# Fitting a minibinder to a bacterial four helix bundle protein

The binder covers a patch on a bacterial four helix bundle protein where a short loop joins two helices. The patch offers aromatic side chains, exposed backbone and several charges, with residues from both ends of the target chain nearby.

Target sequence: MKLEELKVYQISMDLADEVHDLVTQWDHFYKYSTAQQLLDAADSISANISEGFGRFHFKDHKNFLYFSRGSLFETKTWLTKAYRRNLITEEKFNELIEKYNSLGIKLNNYINSIGPKNS

Starting binder, 67 residues: MTAEEAVRELRRRHGGRPSGREADRAVLELLLAVTDPAERRRAAALFEEKFGFDEEDVLAIVAELLQ

Predicted structure:
Amino acid sequence: MKLEELKVYQISMDLADEVHDLVTQWDHFYKYSTAQQLLDAADSISANISEGFGRFHFKDHKNFLYFSRGSLFETKTWLTKAYRRNLITEEKFNELIEKYNSLGIKLNNYINSIGPKNS
Amino acid sequence: MTAEEAVRELRRRHGGRPSGREADRAVLELLLAVTDPAERRRAAALFEEKFGFDEEDVLAIVAELLQ
């Protein structure tokens, strides 16, 4: 399987693009603060998935997926901060949080799939 | 090199719990040193069984390196 075919990678990349498009509309002041932190966290989800995908040892692979899950939680925190700072609408906030929660479920399922094959 | 020799060499270099980029590199180097394709597949299976390296991933990368 190629990295580009991995669903958690595809979804994390697409969501980071949504976050990018969202924050590019923000006032200049927020681009160097809240926007930067949010986008860095969102980008780190897929970056950690790809780093783990390059590891052959199951333990190393899972460790990077745990880091990705941590970045997912950080992304949700920065989305919450952006909402509290009136940078996104309630509708957009709820939409993105739901998408990231769905990604979290898929990421956990992927983590549980890493290991020796059943024979 | 035989599959058993490759297993012994990985254990000698990195112990019973080889991990990290250096261990990944050693796995690839040892699989390339096992020149017989049937023995190479067997070595990769043993690396998974004994040390937790994904057999499909290591063999796919070795196949690409041999092209």

All structures and outcomes here are computed predictions about the interface, not measurements. Each round mutates the template, meaning the best design so far. Residues belong to the binder unless marked as the target's.

## Round 1: L28→G and F53→L

Problem: L28 in helix 2 and the loop residue F53 both rest against target F56, and F53 also meets target H57. How does a variant with glycine and leucine in their places fare?

Solution: It is predicted to fare worse, and no reliable bound position emerges. Both mutations shrink side chains, which probably leaves target F56 less well enclosed.

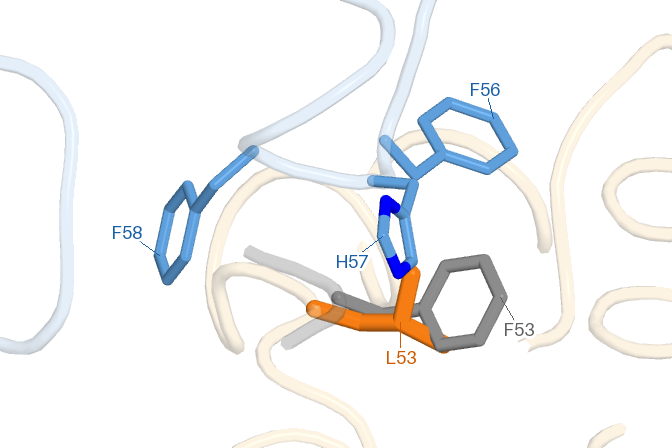
F53→L overlaid on the earlier pose by target F56, H57 and F58, with the old side chain gray, the new one orange and target residues blue. Throughout, dashed lines are the polar contacts of just the one model drawn; the text counts only contacts that most of the models share.

## Round 2: F53→Y, I61→K and L66→E

Problem: F53 touches target F56 and H57. In helix 4, I61 touches target F56, while L66 has no steady partner. Is binding stronger or weaker with all three mutated?

Solution: Weaker, the prediction says, with the binder's placement uncertain. The tyrosine hydroxyl may fit poorly beside the target's rings, but no single mutation can be blamed.

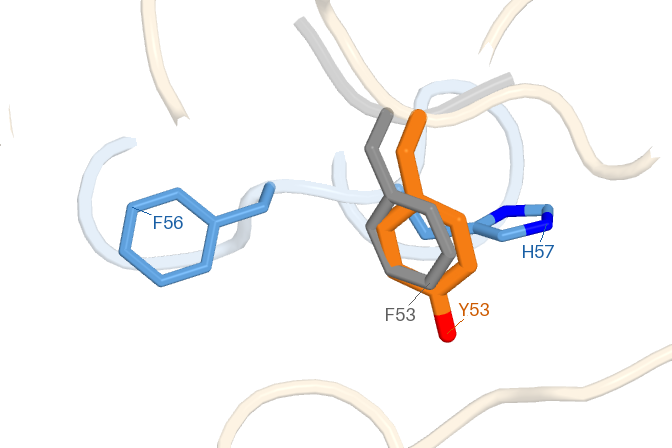
F53→Y beside target F56 and H57.

## Round 3: E56→D

Problem: E56 in helix 4 forms a salt bridge with target K117. Does aspartate make a stronger binder or a weaker one?

Solution: A stronger one, as modelled, and it becomes the template. D56 keeps the salt bridge and also packs against target K117. Being one carbon shorter, it may hold the lysine closer with less flexibility.

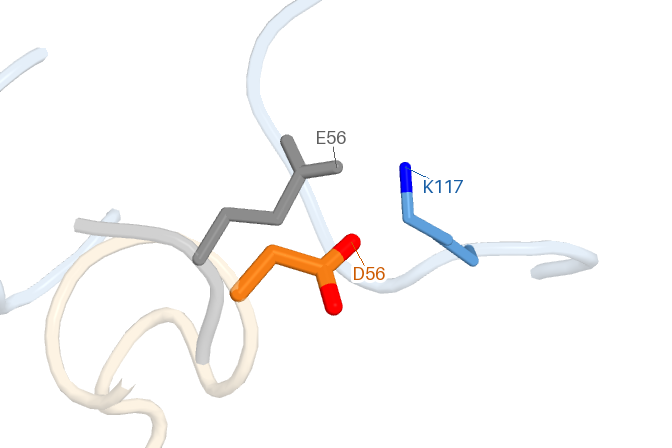
E56→D beside target K117.

## Round 4: A33→Q and D54→N

Problem: A33 in helix 2 makes no lasting contact. The loop residue D54 pairs its backbone with that of target F56 and leans on target F58. Is the double mutant a better binder?

Solution: No, the two are predicted to be on par, so the template stays. N54 keeps both contacts, suggesting that they need no negative charge. Q33 finds no steady partner, and a new salt bridge from E55 to target K117 brings no evident gain.

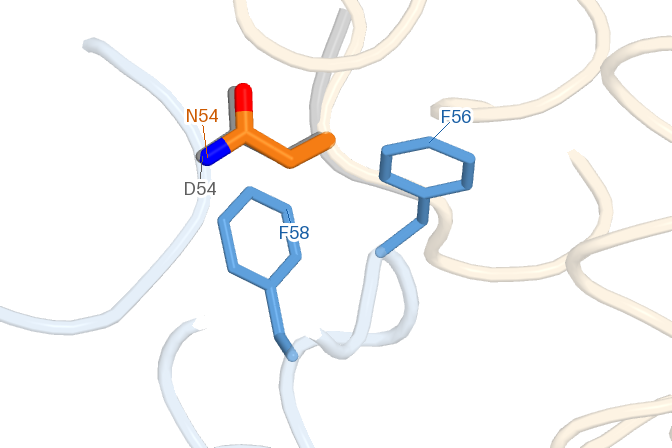
D54→N beside target F56 and F58.

## Round 5: D24→E, D54→M and D57→E

Problem: D24 in helix 2 hydrogen-bonds to the backbone of target F56, as does D54. D24 and helix 4's D57 also pack against that residue. True or false: replacing all three would outperform the template.

Solution: False; it is expected to underperform badly, with no convincing docked arrangement. Each replacement is longer, which may crowd the target's loop.

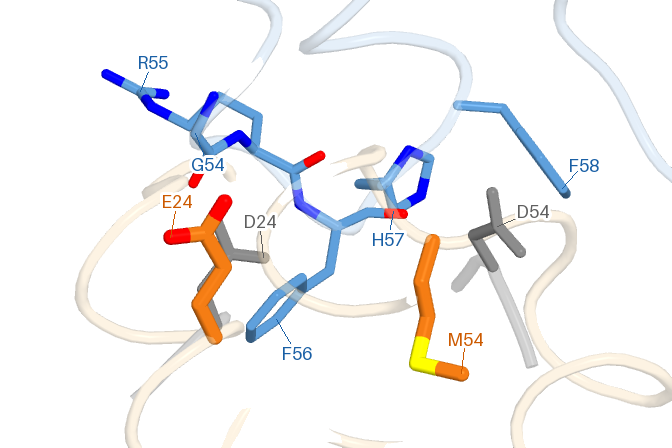
D54→M and D24→E overlaid on the earlier pose, with target G54 through F58.

## Round 6: G52→I and D54→S

Problem: The loop residues G52 and D54 form backbone-to-backbone hydrogen bonds with target F58 and F56, respectively. How do isoleucine and serine fare here?

Solution: Far worse in the prediction, which cannot place the binder securely. Glycine allows backbone shapes that branched isoleucine resists, so the loop may distort, although serine could also contribute.

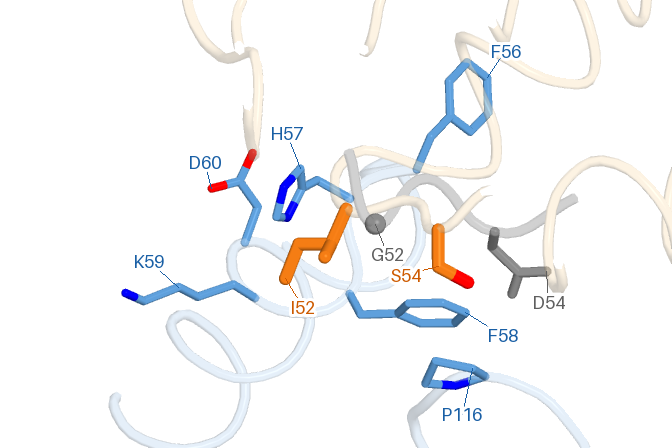
G52→I and D54→S overlaid on the earlier pose, near target F56 through D60 and P116.

## Round 7: E48→I

Problem: E48 in helix 3 lies against target F58 and P116. Pick the word for binding with isoleucine: stronger or weaker?

Solution: Weaker by a large predicted margin, with no dependable pose. Glutamate's flexible stem probably lines these rings while its charged tip stays in water, an arrangement isoleucine cannot copy.

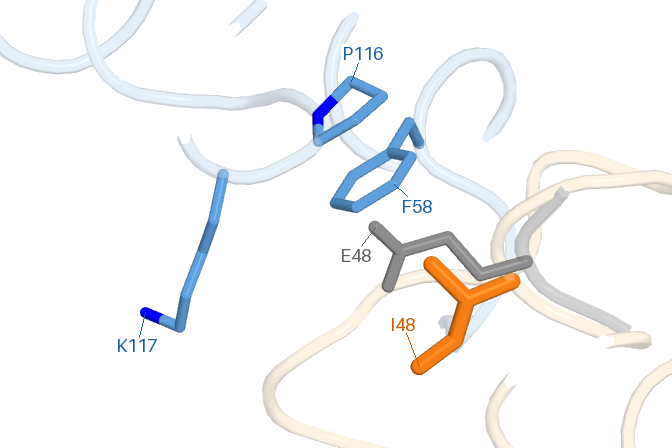
E48→I overlaid on the earlier pose, with target F58, P116 and K117.

## Round 8: G20→M, D24→N and L28→I

Problem: The backbone of loop residue G20 hydrogen-bonds to target D60, while D24 and L28 both contact target F56. Is the triple mutant a stronger binder or a weaker one?

Solution: A much weaker one, as computed, and its position is unresolved. A strained loop or altered contacts around target F56 could be responsible.

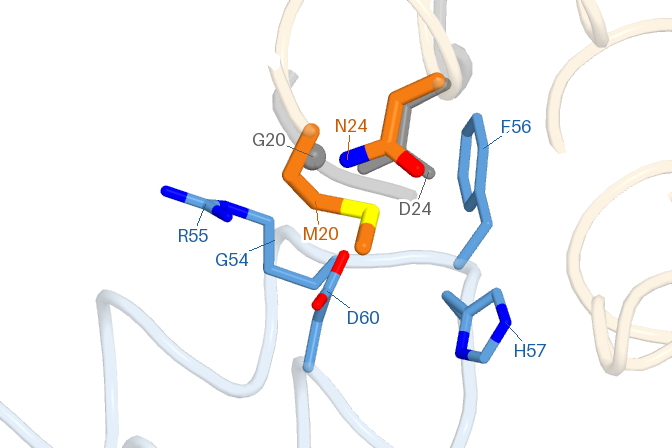
D24→N and G20→M overlaid on the earlier pose, with target G54 through H57 and D60.

## Round 9: E48→F and F51→M

Problem: In helix 3, E48 touches target F58 and P116, and the backbone of F51 hydrogen-bonds to target H57. Do these mutations make a better binder?

Solution: No, predicted binding is far poorer, and no trustworthy complex forms. A rigid ring may not fit where glutamate lies, and losing the ring at 51 could loosen the helix's packing.

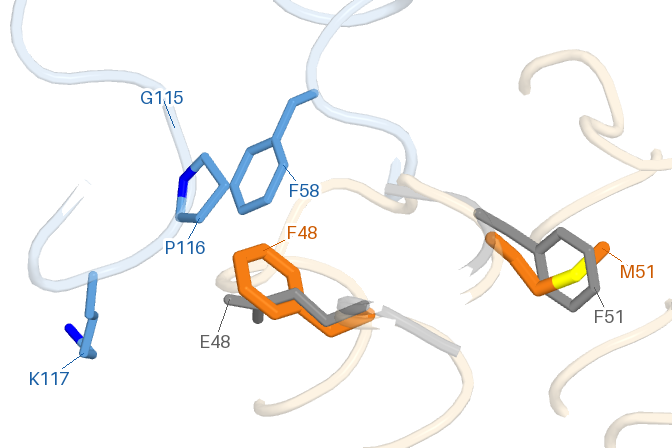
E48→F and F51→M overlaid on the earlier pose, with target F58 and G115 through K117.

## Round 10: D24→N

Problem: D24 packs against target F56 and bonds to its backbone, but sits near the like charge of target D60. True or false: neutral asparagine would outperform it.

Solution: False; it is predicted to fall far short, without a settled pose. The carboxylate may be the better hydrogen-bond acceptor for the target backbone, outweighing any repulsion.

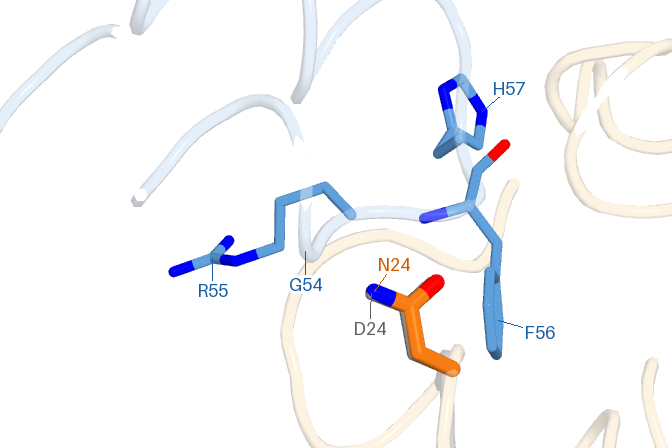
D24→N overlaid on the earlier pose, with target G54 through H57.

## Round 11: A60→E and I61→K

Problem: In helix 4, A60 has no steady contact and I61 rests on target F56. How does a variant with two charged replacements fare?

Solution: It fares better in the prediction and becomes the template. E60 just grazes target M1, while K61 still packs against target F56, presumably through its hydrocarbon stem. Charged tips may suit this edge of the interface, but the contacts do not clearly explain the gain. Since I61→K also appears in round 2, suspicion there shifts toward its companions.

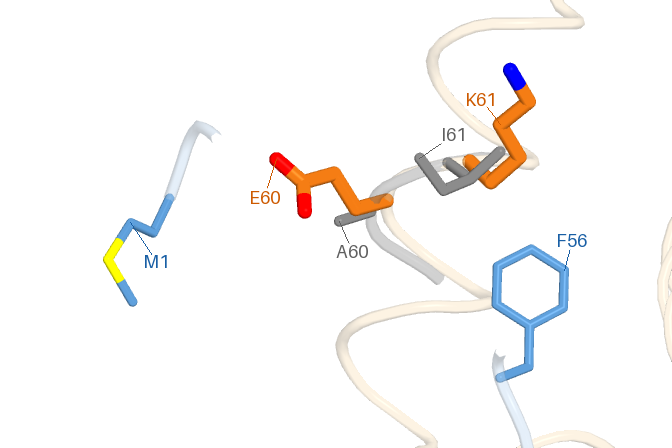
I61→K and A60→E beside target M1 and F56.

## Round 12: F53→Y, D57→K and V58→P

Problem: F53 in the loop and D57 and V58 in helix 4 all press on target F56. Is binding stronger or weaker once they are mutated?

Solution: Far weaker, as modelled, with no clear placement. Proline lacks a backbone amide hydrogen and may disturb helix 4, though its effect is not isolated.

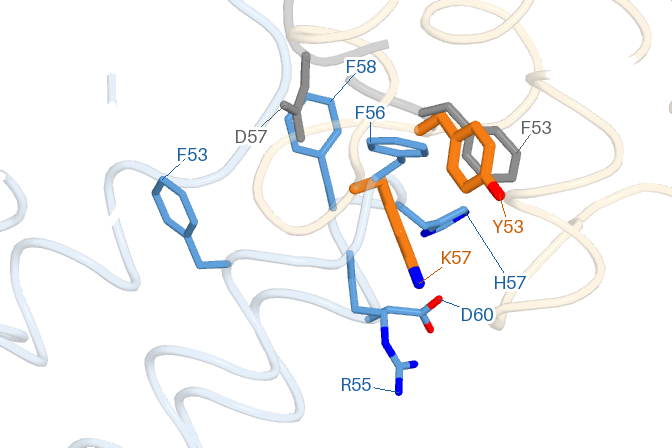
D57→K and F53→Y overlaid on the earlier pose, near target F53, R55, F56 and H57.

## Round 13: D54→N, D57→K and V58→L

Problem: D54 bonds to the backbone of target F56 and touches target F58, while D57 and V58 flank target F56. Which describes this variant: a stronger binder or a weaker one?

Solution: A far stronger one by prediction, and all three mutations enter the template. N54 and L58 preserve the earlier contacts. K57 still touches target F56 and adds hydrogen bonds to the backbone of target F53 and R55. Lysine can donate to carbonyl oxygens where aspartate cannot, a plausible source of the gain. Leucine may also fill space better, so the credit stays with the set.

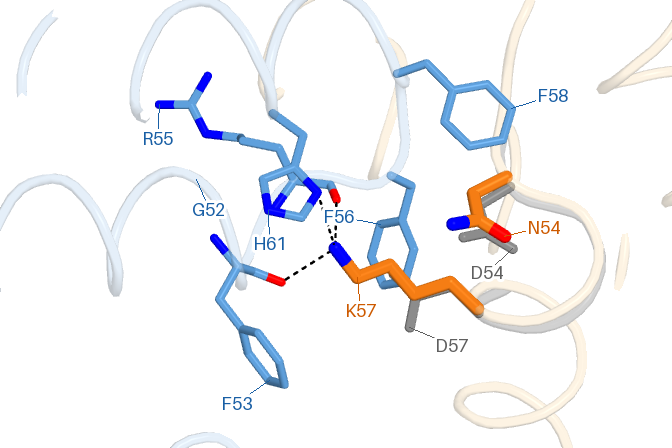
D57→K and D54→N near target F53, R55, F56 and F58.

## Round 14: L58→Y

Problem: L58 in helix 4 sits against target F56. Does tyrosine here give a better binder?

Solution: No, it is computed to be far poorer, with no credible pose. The space beside target F56 probably cannot take a large ring with a polar tip.

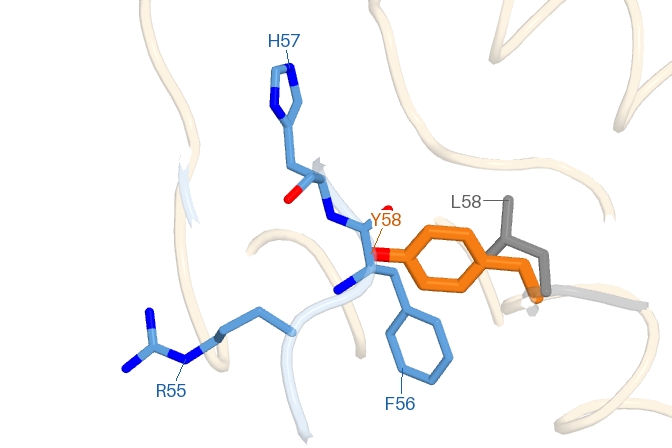
L58→Y overlaid on the earlier pose, with target R55, F56 and H57.

## Round 15: G52→H and K57→Y

Problem: G52 pairs with the backbone of target F58, and K57 bonds to that of target F53 and R55. True or false: histidine and tyrosine would outperform them.

Solution: False; predicted binding drops sharply. H52 keeps its backbone bond. Y57 still touches target F56 and bonds to target F53, but the bond to target R55 disappears. That loss may matter, as may strain from replacing glycine.

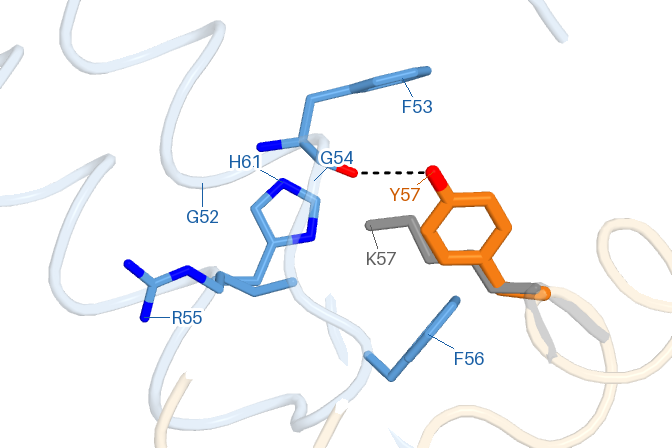
K57→Y beside target G52 through F56 and H61.

## Round 16: E48→A, L58→R and E60→N

Problem: E48 lines target F58 and P116, L58 meets target F56, and E60 in this template hydrogen-bonds to the backbone of target M1. How does the triple mutant fare?

Solution: It is predicted to fare far worse, and its docking is doubtful. Alanine offers less packing surface, and arginine likely brings charge into a hydrophobic spot.

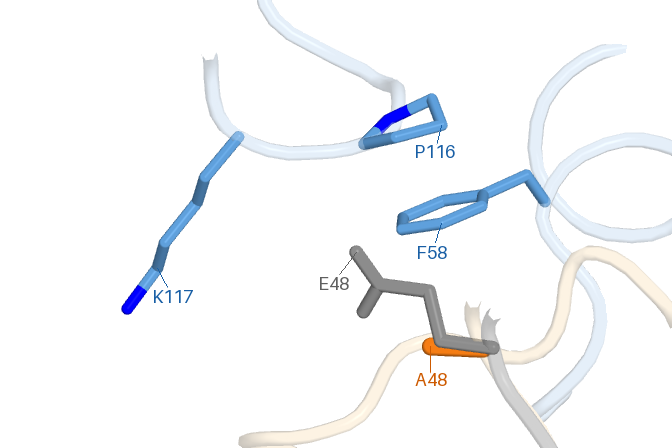
E48→A beside target F58, P116 and K117.

## Round 17: G20→A, E48→S and L58→M

Problem: G20 bonds through its backbone to target D60, E48 touches target F58 and P116, and L58 touches target F56. Is the variant's binding stronger or weaker?

Solution: Much weaker, as computed. M58 still meets target F56, but S48 has no steady contact and A20 only brushes target R55 and D60. P18 also loses its backbone hydrogen bond to target H57. Serine seems too short, and alanine may shift the loop.

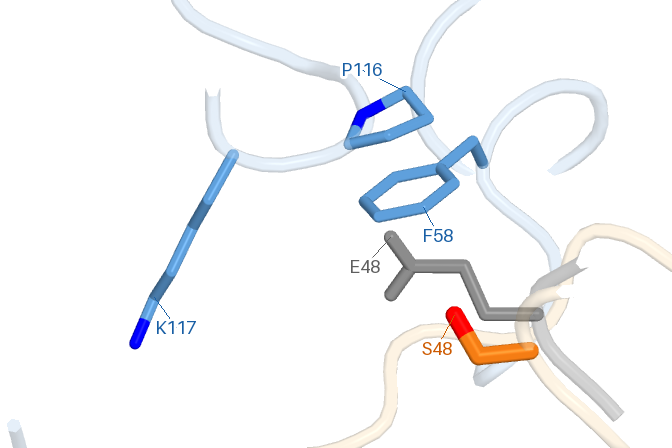
E48→S beside target F58, P116 and K117.

## Round 18: D24→H and E60→L

Problem: D24 and E60 hydrogen-bond to the target backbone at F56 and M1, respectively. Do these mutations give a stronger binder or a weaker one?

Solution: A far weaker one is predicted, with no firm bound position. Leucine's side chain cannot hydrogen-bond, and round 10 suggests that losing the aspartate could be enough by itself.

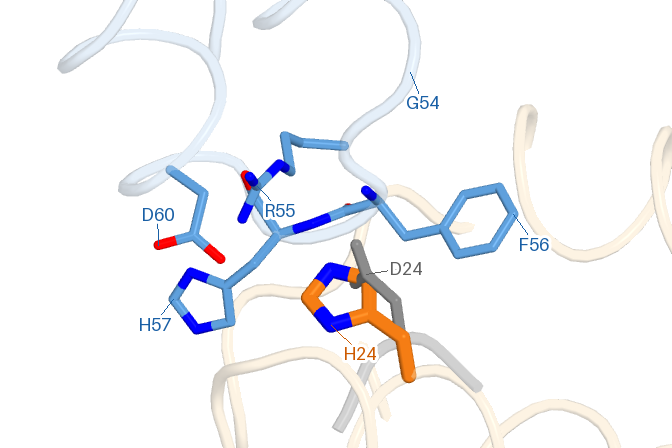
D24→H beside target G54 through H57 and D60.

## Round 19: S19→Y, L58→F and E60→V

Problem: The loop residue S19 rests on target H57, L58 touches target F56, and E60 bonds to target M1. Is this version a better binder than the template?

Solution: No, it is expected to be far poorer, and its pose is unreliable. Phenylalanine may crowd position 58 as tyrosine seems to, though the other mutations could add to the loss.

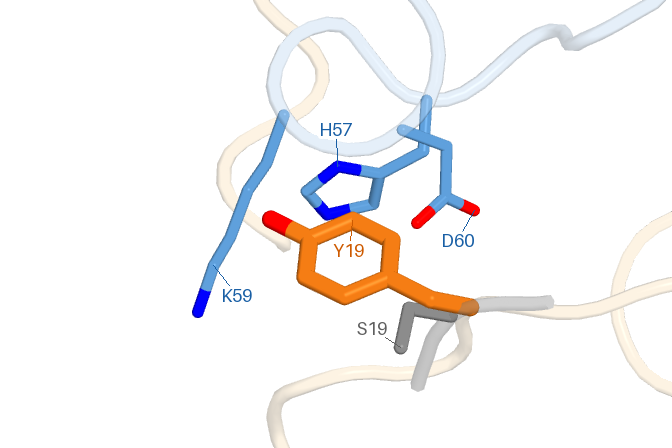
S19→Y overlaid on the earlier pose, with target H57, K59 and D60.

## The final design and what the target favors

The best design is the round 13 variant, which carries D54→N, E56→D, D57→K, V58→L, A60→E and I61→K. It is predicted to bind far better than the start, and its interface is modelled with confidence.

Final sequence: MTAEEAVRELRRRHGGRPSGREADRAVLELLLAVTDPAERRRAAALFEEKFGFNEDKLLEKVAELLQ

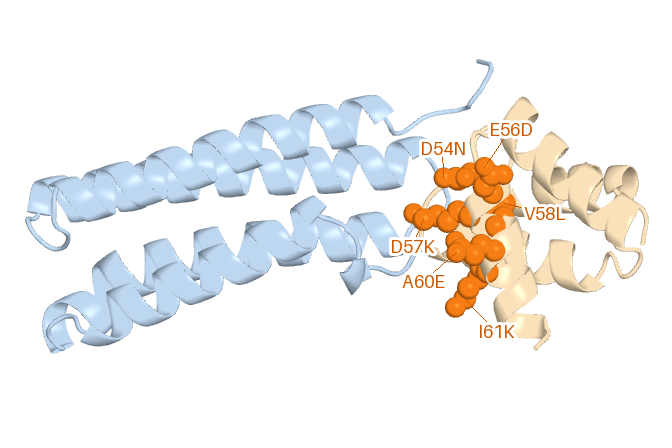
The final complex, with the target pale blue, the binder pale orange and side chains that differ from the start as orange spheres.

The predictions favor a binder that surrounds target F56 and hydrogen-bonds to the backbone around it. L28, F53, L58 and the stem of K61 supply the hydrophobic packing. Aspartate at 24 and lysine at 57 reach the target backbone with their side chains, while G52 and N54 pair with it through their own backbones.

Around that center, the predictions favor glutamate at 48 against target F58 and P116, and the shorter acid at 56 beside target K117. The best design also keeps glycine at 20 near target D60 and places glutamate at 60 by target M1.

The clearest things to avoid, each tested alone, are asparagine at 24, isoleucine at 48 and tyrosine at 58. With less certainty, the combined mutations argue against replacing F53 or the glycines at 20 and 52, and against proline, arginine or phenylalanine at 58.